Biochemist: The site is largely greasy, with aromatic rings and aliphatic side chains interrupted by a few polar groups. How does a minibinder cover the one kind without stranding the other? The target is a GST C-terminal domain-containing protein from Ficus carica, possibly just one domain of it.

The target sequence is MFWIQCVPALWKASWSKLDERGKAVEEAIELLKFMEDELKDKFFGGETVGLVDIAGNFIAHWFPALQEFMGLEILTEEKFPKICQWSRDFVNHSVVKETLPPRGKLIAFFRTCLENGTSSTY

The starting binder is MSKEEKKIEAALAVLKLISEMADVFVDGEDDSEEEIEELIEKIAEAVKKVVSPSGQPIVEEIAKAMKKAKSDPSMLIQGAYRLLNLALQ

Here is the predicted structure of the unmutated complex.
Amino acid sequence: MFWIQCVPALWKASWSKLDERGKAVEEAIELLKFMEDELKDKFFGGETVGLVDIAGNFIAHWFPALQEFMGLEILTEEKFPKICQWSRDFVNHSVVKETLPPRGKLIAFFRTCLENGTSSTY
Amino acid sequence: MSKEEKKIEAALAVLKLISEMADVFVDGEDDSEEEIEELIEKIAEAVKKVVSPSGQPIVEEIAKAMKKAKSDPSMLIQGAYRLLNLALQ
């Protein structure tokens, strides 16, 4: 299963209104539990970054910033210690690091999403 | 270069282009829509290099929808991740 399917679920969990949030969060947590159980090595590709790791880039870099921006605690060290360690290793990998926006840019970007008004729907 | 290595190279290029697209919305100027369209095309071309023949029309369909929504940052990021997913299959 490619983890990139988590993007819609995590996006929905982050932007959902109160009456839909509980279900969206449960779906996101279920996907993250599956990912946590599948991580056996430093990376999903073993000693180095592979396709599955790159598929997870949203979880590693974008989502931690998004959940903080939204005031949520879905992906935490206590619940997902392996994903959190993997995220640090992934975002600091020399080849990957050059492809990722800095956190401050991510927060500013999420603000543009909020101001655009599309955040009230999927 | 192996098929997997080509897909990794394309996926990393797409990640960088996604980062650049976010930059345009944050730092964008009057002509930011033109920059967004160029980035959508670059992402689609990178993905087309590594998708199957059956995936080619799907890439084109997603890119077309993204161009119609080029002022919508949420729509564009989600579209870009759909394109990335195709590159990784």

Structural biologist: It lays helices 1 and 4 against a mostly helical surface. Every structure and binding effect here is computed, not measured. Each design builds on the incumbent, the best so far.

Biochemist: I can only afford mutations that improve binding. Do E to P at position 4 and S to T at position 71 qualify?

Structural biologist: Binder E4 rests on target L51, and the backbone of loop residue S71 hydrogen-bonds to target N116. They don't qualify; predicted binding falls. Both replacements merely graze those partners, and proline may also disturb helix 1.

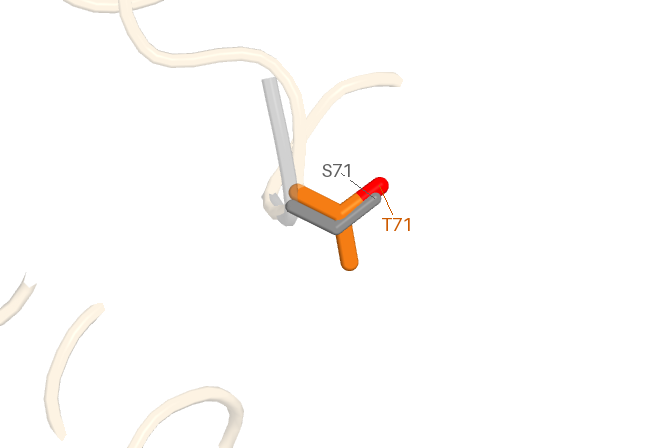
S to T at position 71, with no target residue near enough to draw; close-ups show old side chains gray, new ones orange and target residues blue. The close-ups each come from a single predicted structure, whose polar contacts are dashed; the discussion ignores those that don't recur across predictions.

Biochemist: Would S to M at position 19, Y to L at 81 and L to W at 88 compromise the hold?

Structural biologist: S19 touches target P101, and L88 touches target L51 and A55. Y81 lies against target I4, V7, N57 and F58, hydrogen-bonding to N57 and W62. Yes, the predicted hold weakens greatly. M19 adds target L100 and W88 keeps the same partners, but L81 retains only F58. Losing that ring is a plausible cause, though not an isolated one.

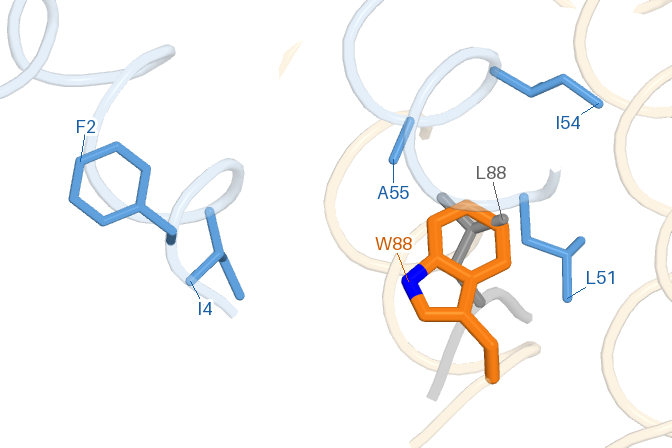
L to W at position 88, with target I4, L51, I54 and A55.

Biochemist: Do S to M at position 71 and S to K at 74 make a better or worse binder?

Structural biologist: S71 has its backbone bond, while S74, on helix 4, touches and hydrogen-bonds to target W11. A better binder is predicted, and this becomes the incumbent. Both hydrogen bonds go, but K74 spans target W11, W15 and C113. Lysine's long hydrocarbon stem probably suits those rings, although M71 may contribute too.

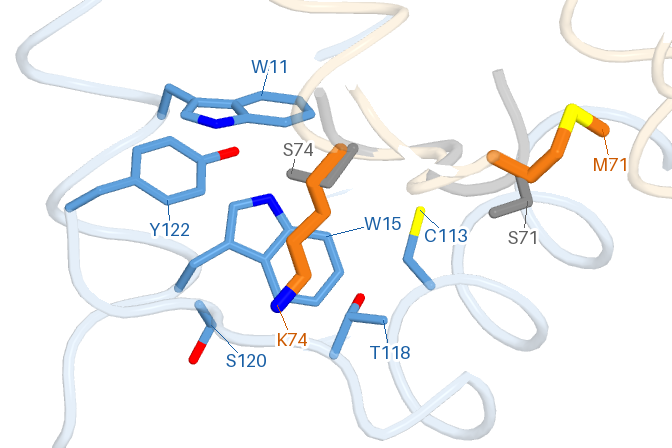
S to K at position 74 and S to M at 71, with target W11, W15, C113 and T118.

Biochemist: Do A to M at position 22, F to L at 25 and M to F at 75 earn a place?

Structural biologist: A22 and F25, on helix 1, both meet target F109; M75 has no lasting contact. No, computed binding drops. M22 adds target W62, P101, K105 and L106, and F75 stays uninvolved, but L25 only skims F109. Losing the ring-to-ring contact may outweigh the gains.

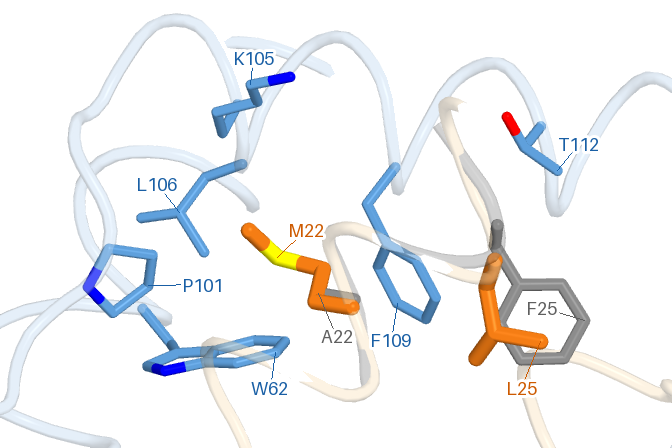
A to M at position 22 and F to L at 25, with target W62, P101, K105 and F109.

Biochemist: Would K to G at position 7, S to D at 19 and D to V at 23 loosen the grip?

Structural biologist: K7 leans on target L51, S19 on P101, and D23 forms a salt bridge with target K105. Yes, severely, in the prediction. G7 hardly reaches L51, D19 puts a charge against P101, and V23 loses the bridge. Any of these could hurt, as could glycine's poor helix propensity.

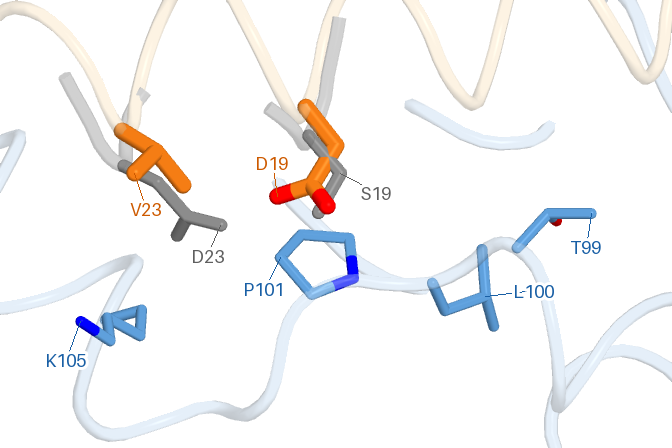
S to D at position 19 and D to V at 23, with target T99, P101 and K105.

Biochemist: Better or worse with I to H at position 8 and P to Q at 73?

Structural biologist: I8 covers target G50, L51 and I54; P73, early in helix 4, meets target F109, C113 and N116. Worse, by prediction. Yet H8 gains a hydrogen bond to target V49's backbone, and Q73 bonds to target T112 and N116. Those bonds may not repay the cost of shedding water or losing proline's rigidity.

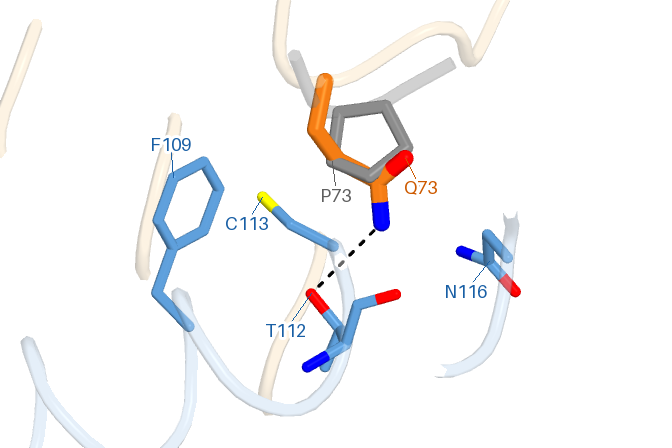
P to Q at position 73, with target F109, T112, C113 and N116.

Biochemist: Do E to N at position 4 and I to L at 8 qualify as improvements?

Structural biologist: E4 and I8 share the patch around target L51. No, predicted binding is flat. N4 keeps L51 and L8 keeps L51 and I54, so the packing seems roughly equivalent.

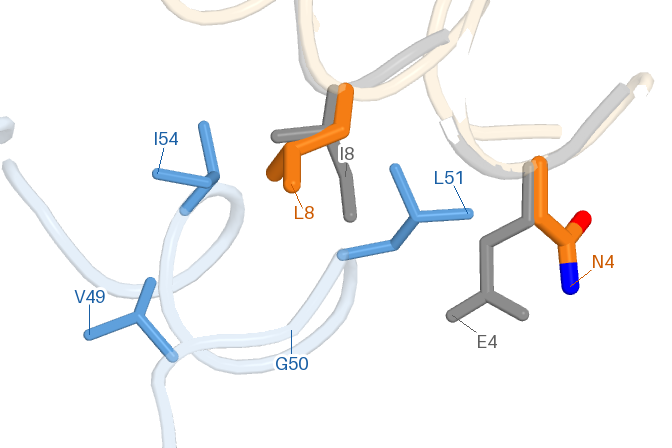
I to L at position 8 and E to N at 4, with target G50, L51 and I54.

Biochemist: Would V to I at position 26 and D to T at 72 weaken the hold?

Structural biologist: V26 sits against target K105, A108 and F109, and loop residue D72 hydrogen-bonds to target T118. Yes, a weaker hold is expected. I26 finds no new partners, T72 disengages, and binder P73 loses target C113. Extra bulk or a shifted loop could be responsible.

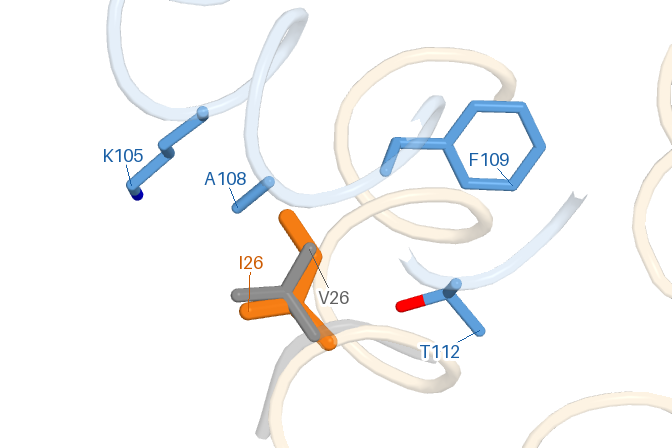
V to I at position 26, with target K105, A108 and F109.

Biochemist: How do E to I at position 4 and M to Y at 75 compare?

Structural biologist: E4 touches target L51, while M75 has no steady partner. The modelled binding stays comparable. I4 still meets L51 and Y75 finds nothing, so added hydrophobicity at position 4 apparently buys little.

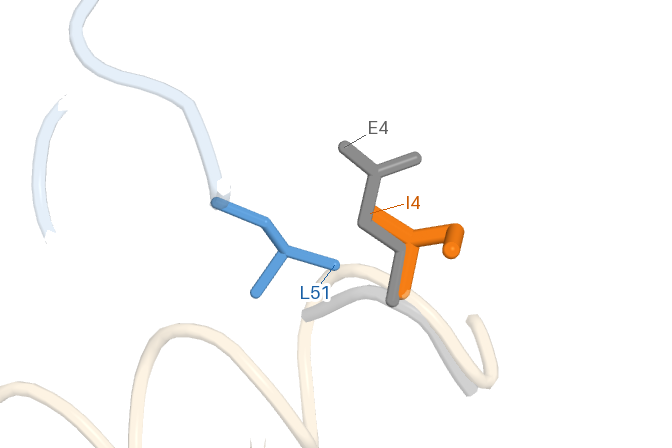
E to I at position 4, with target L51.

Biochemist: Are E to F at position 4, F to S at 25 and D to L at 72 worth paying for?

Structural biologist: The original residues engage target L51, F109 and T118, respectively. No, predicted binding is far worse. No reliable bound arrangement emerges, so contacts cannot explain it. Removing F25's ring is one suspect.

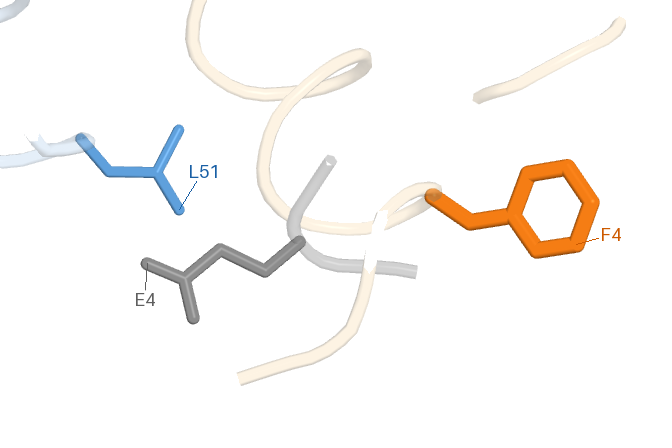
E to F at position 4, laid onto the earlier design's pose, with target L51.

Biochemist: Would K to E at position 16 and K to R at 74 compromise binding?

Structural biologist: K16 rests on target T99, and K74 on W11, W15 and C113. Unlikely; predicted binding holds level. E16 nearly loses T99, while R74 keeps all its partners, suggesting that either long, positive side chain serves.

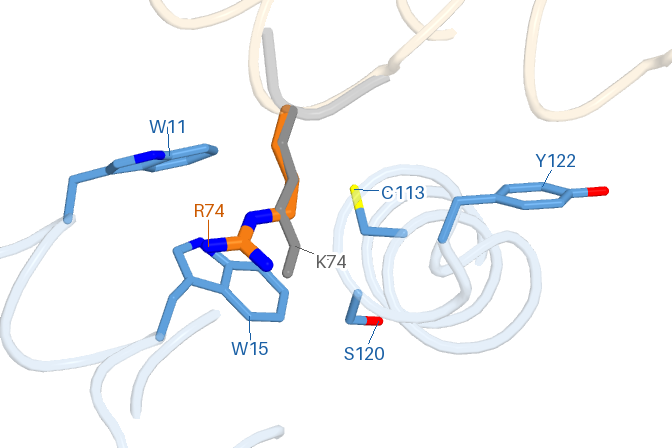
K to R at position 74, with target W11, W15 and C113.

Biochemist: Better or worse with L to F at position 15, A to L at 22 and Y to F at 81?

Structural biologist: L15 touches target I54 and N57, and A22 touches F109. Y81 contacts target N57 and F58 and hydrogen-bonds to N57 and W62. Neither; the prediction is comparable. F15 adds target T99, L22 spreads as methionine did, and F81 lies against F58 and W62 without hydrogen bonds. The ring may matter more than the hydroxyl, unless the other mutations compensate.

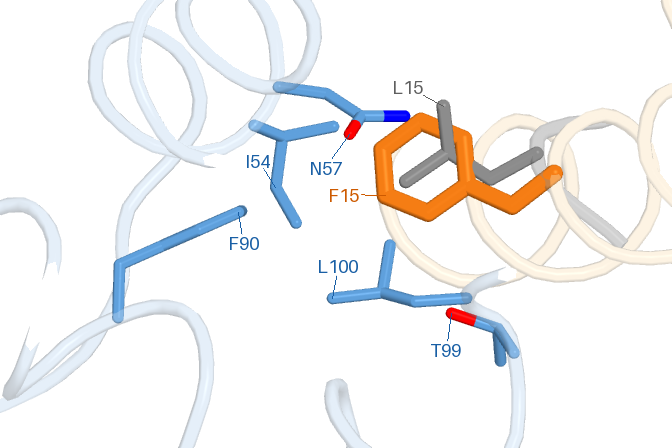
L to F at position 15, with target I54, N57 and T99.

Biochemist: Do K to T at position 16, A to V at 22 and Q to M at 78 make the cut?

Structural biologist: K16 meets target T99, A22 meets F109, and Q78, on helix 4, meets W11 and Y122. They do; predicted binding rises, making this the incumbent. T16 only brushes T99, V22 reaches target W62, K105 and F109, and M78 contacts target V7 and W11. Better nonpolar filling is the likely reason, but no single mutation can claim it.

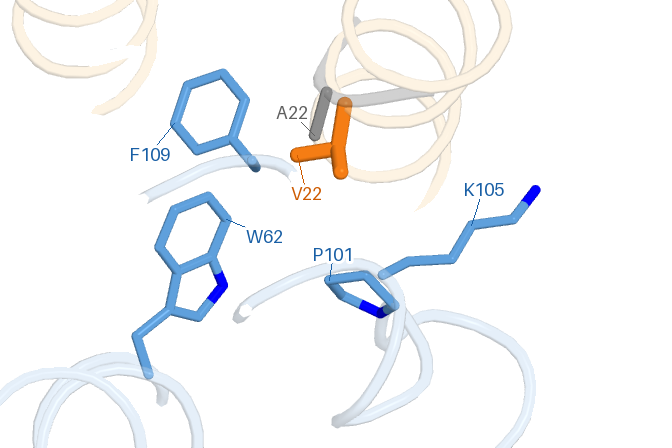
A to V at position 22, with target W62, P101, K105 and F109.

Biochemist: Would I to E at position 8 and K to R at 70 undermine the hold?

Structural biologist: I8 covers target G50, L51 and I54, while loop residue K70 has no regular partner. Unlikely; the computed hold is similar. R70 stays uninvolved and E8 keeps the same neighbours, perhaps packing with its stem while its charge remains in water.

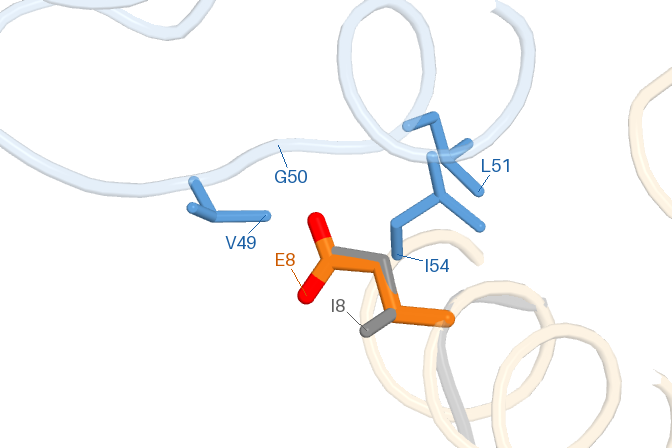
I to E at position 8, with target G50, L51 and I54.

Biochemist: Better or worse with L to T at position 15, D to S at 72 and I to M at 77?

Structural biologist: L15 touches target N57, D72 now just grazes S119, and I77 sits against W62 and F109. Neither, as modelled. T15 hydrogen-bonds to N57 and touches T99, S72 disengages, and M77 adds target W11. Small losses elsewhere may offset these gains.

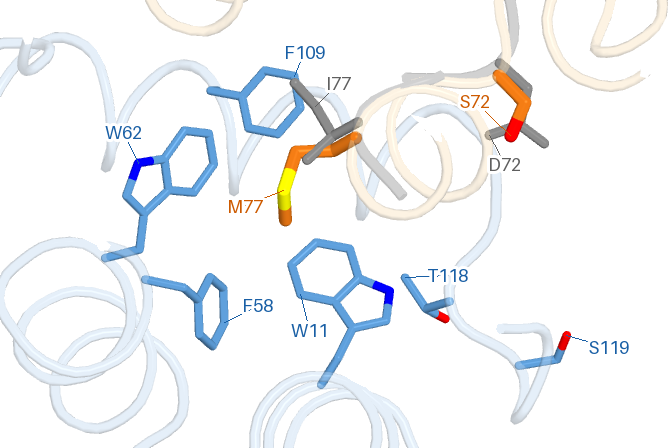
I to M at position 77 and D to S at 72, with target W11, W62, F109 and S119.

Biochemist: Do I to M at position 18 and M to K at 75 qualify?

Structural biologist: I18 leans on target W62, and M75 remains without a partner. They don't; predicted binding is flat. M18 scarcely reaches W62 and K75 makes no lasting contact, so neither position seems decisive.

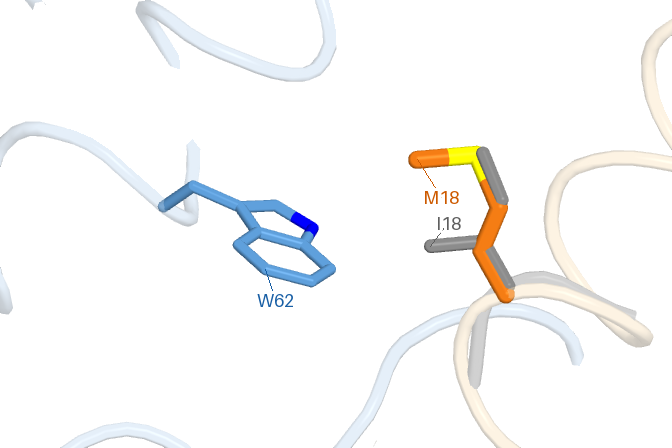
I to M at position 18, with target W62.

Biochemist: Which design comes out best?

Structural biologist: The one carrying T16, V22, M71, K74 and M78. It is predicted to bind better than the start, with a confidently modelled interface.

Its sequence is MSKEEKKIEAALAVLTLISEMVDVFVDGEDDSEEEIEELIEKIAEAVKKVVSPSGQPIVEEIAKAMKKAKMDPKMLIMGAYRLLNLALQ

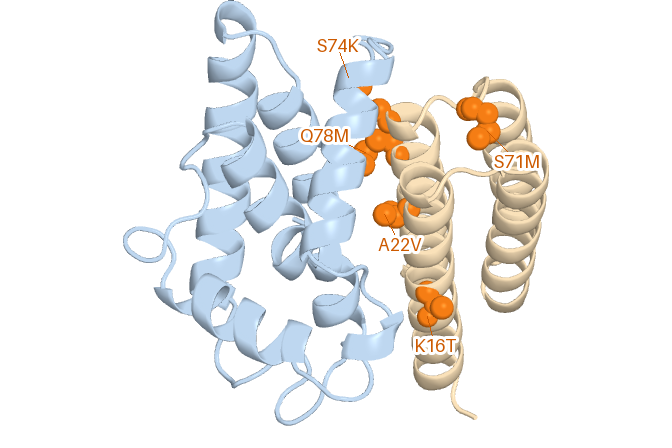
The final complex, with the target pale blue, the binder pale orange and side chains that differ from the start as orange spheres.

Biochemist: So what does this target want?

Structural biologist: The predictions favor nonpolar cover for target W11, W62 and F109, supplied by binder V22, F25, V26, P73, I77 and M78. They also favor an aromatic ring at 81 beside target F58, a long positive side chain at 74 against target W11 and W15, and acids at 23 and 27 paired with target K105. Binder positions 8, 15, 16 and 75 look more tolerant.

Since mutations came in groups, the warnings are tentative. Avoid removing the rings at 25 and 81, breaking the salt bridge at 23, enlarging S19, putting proline or glycine into helix 1, or trading P73 for extra hydrogen bonds.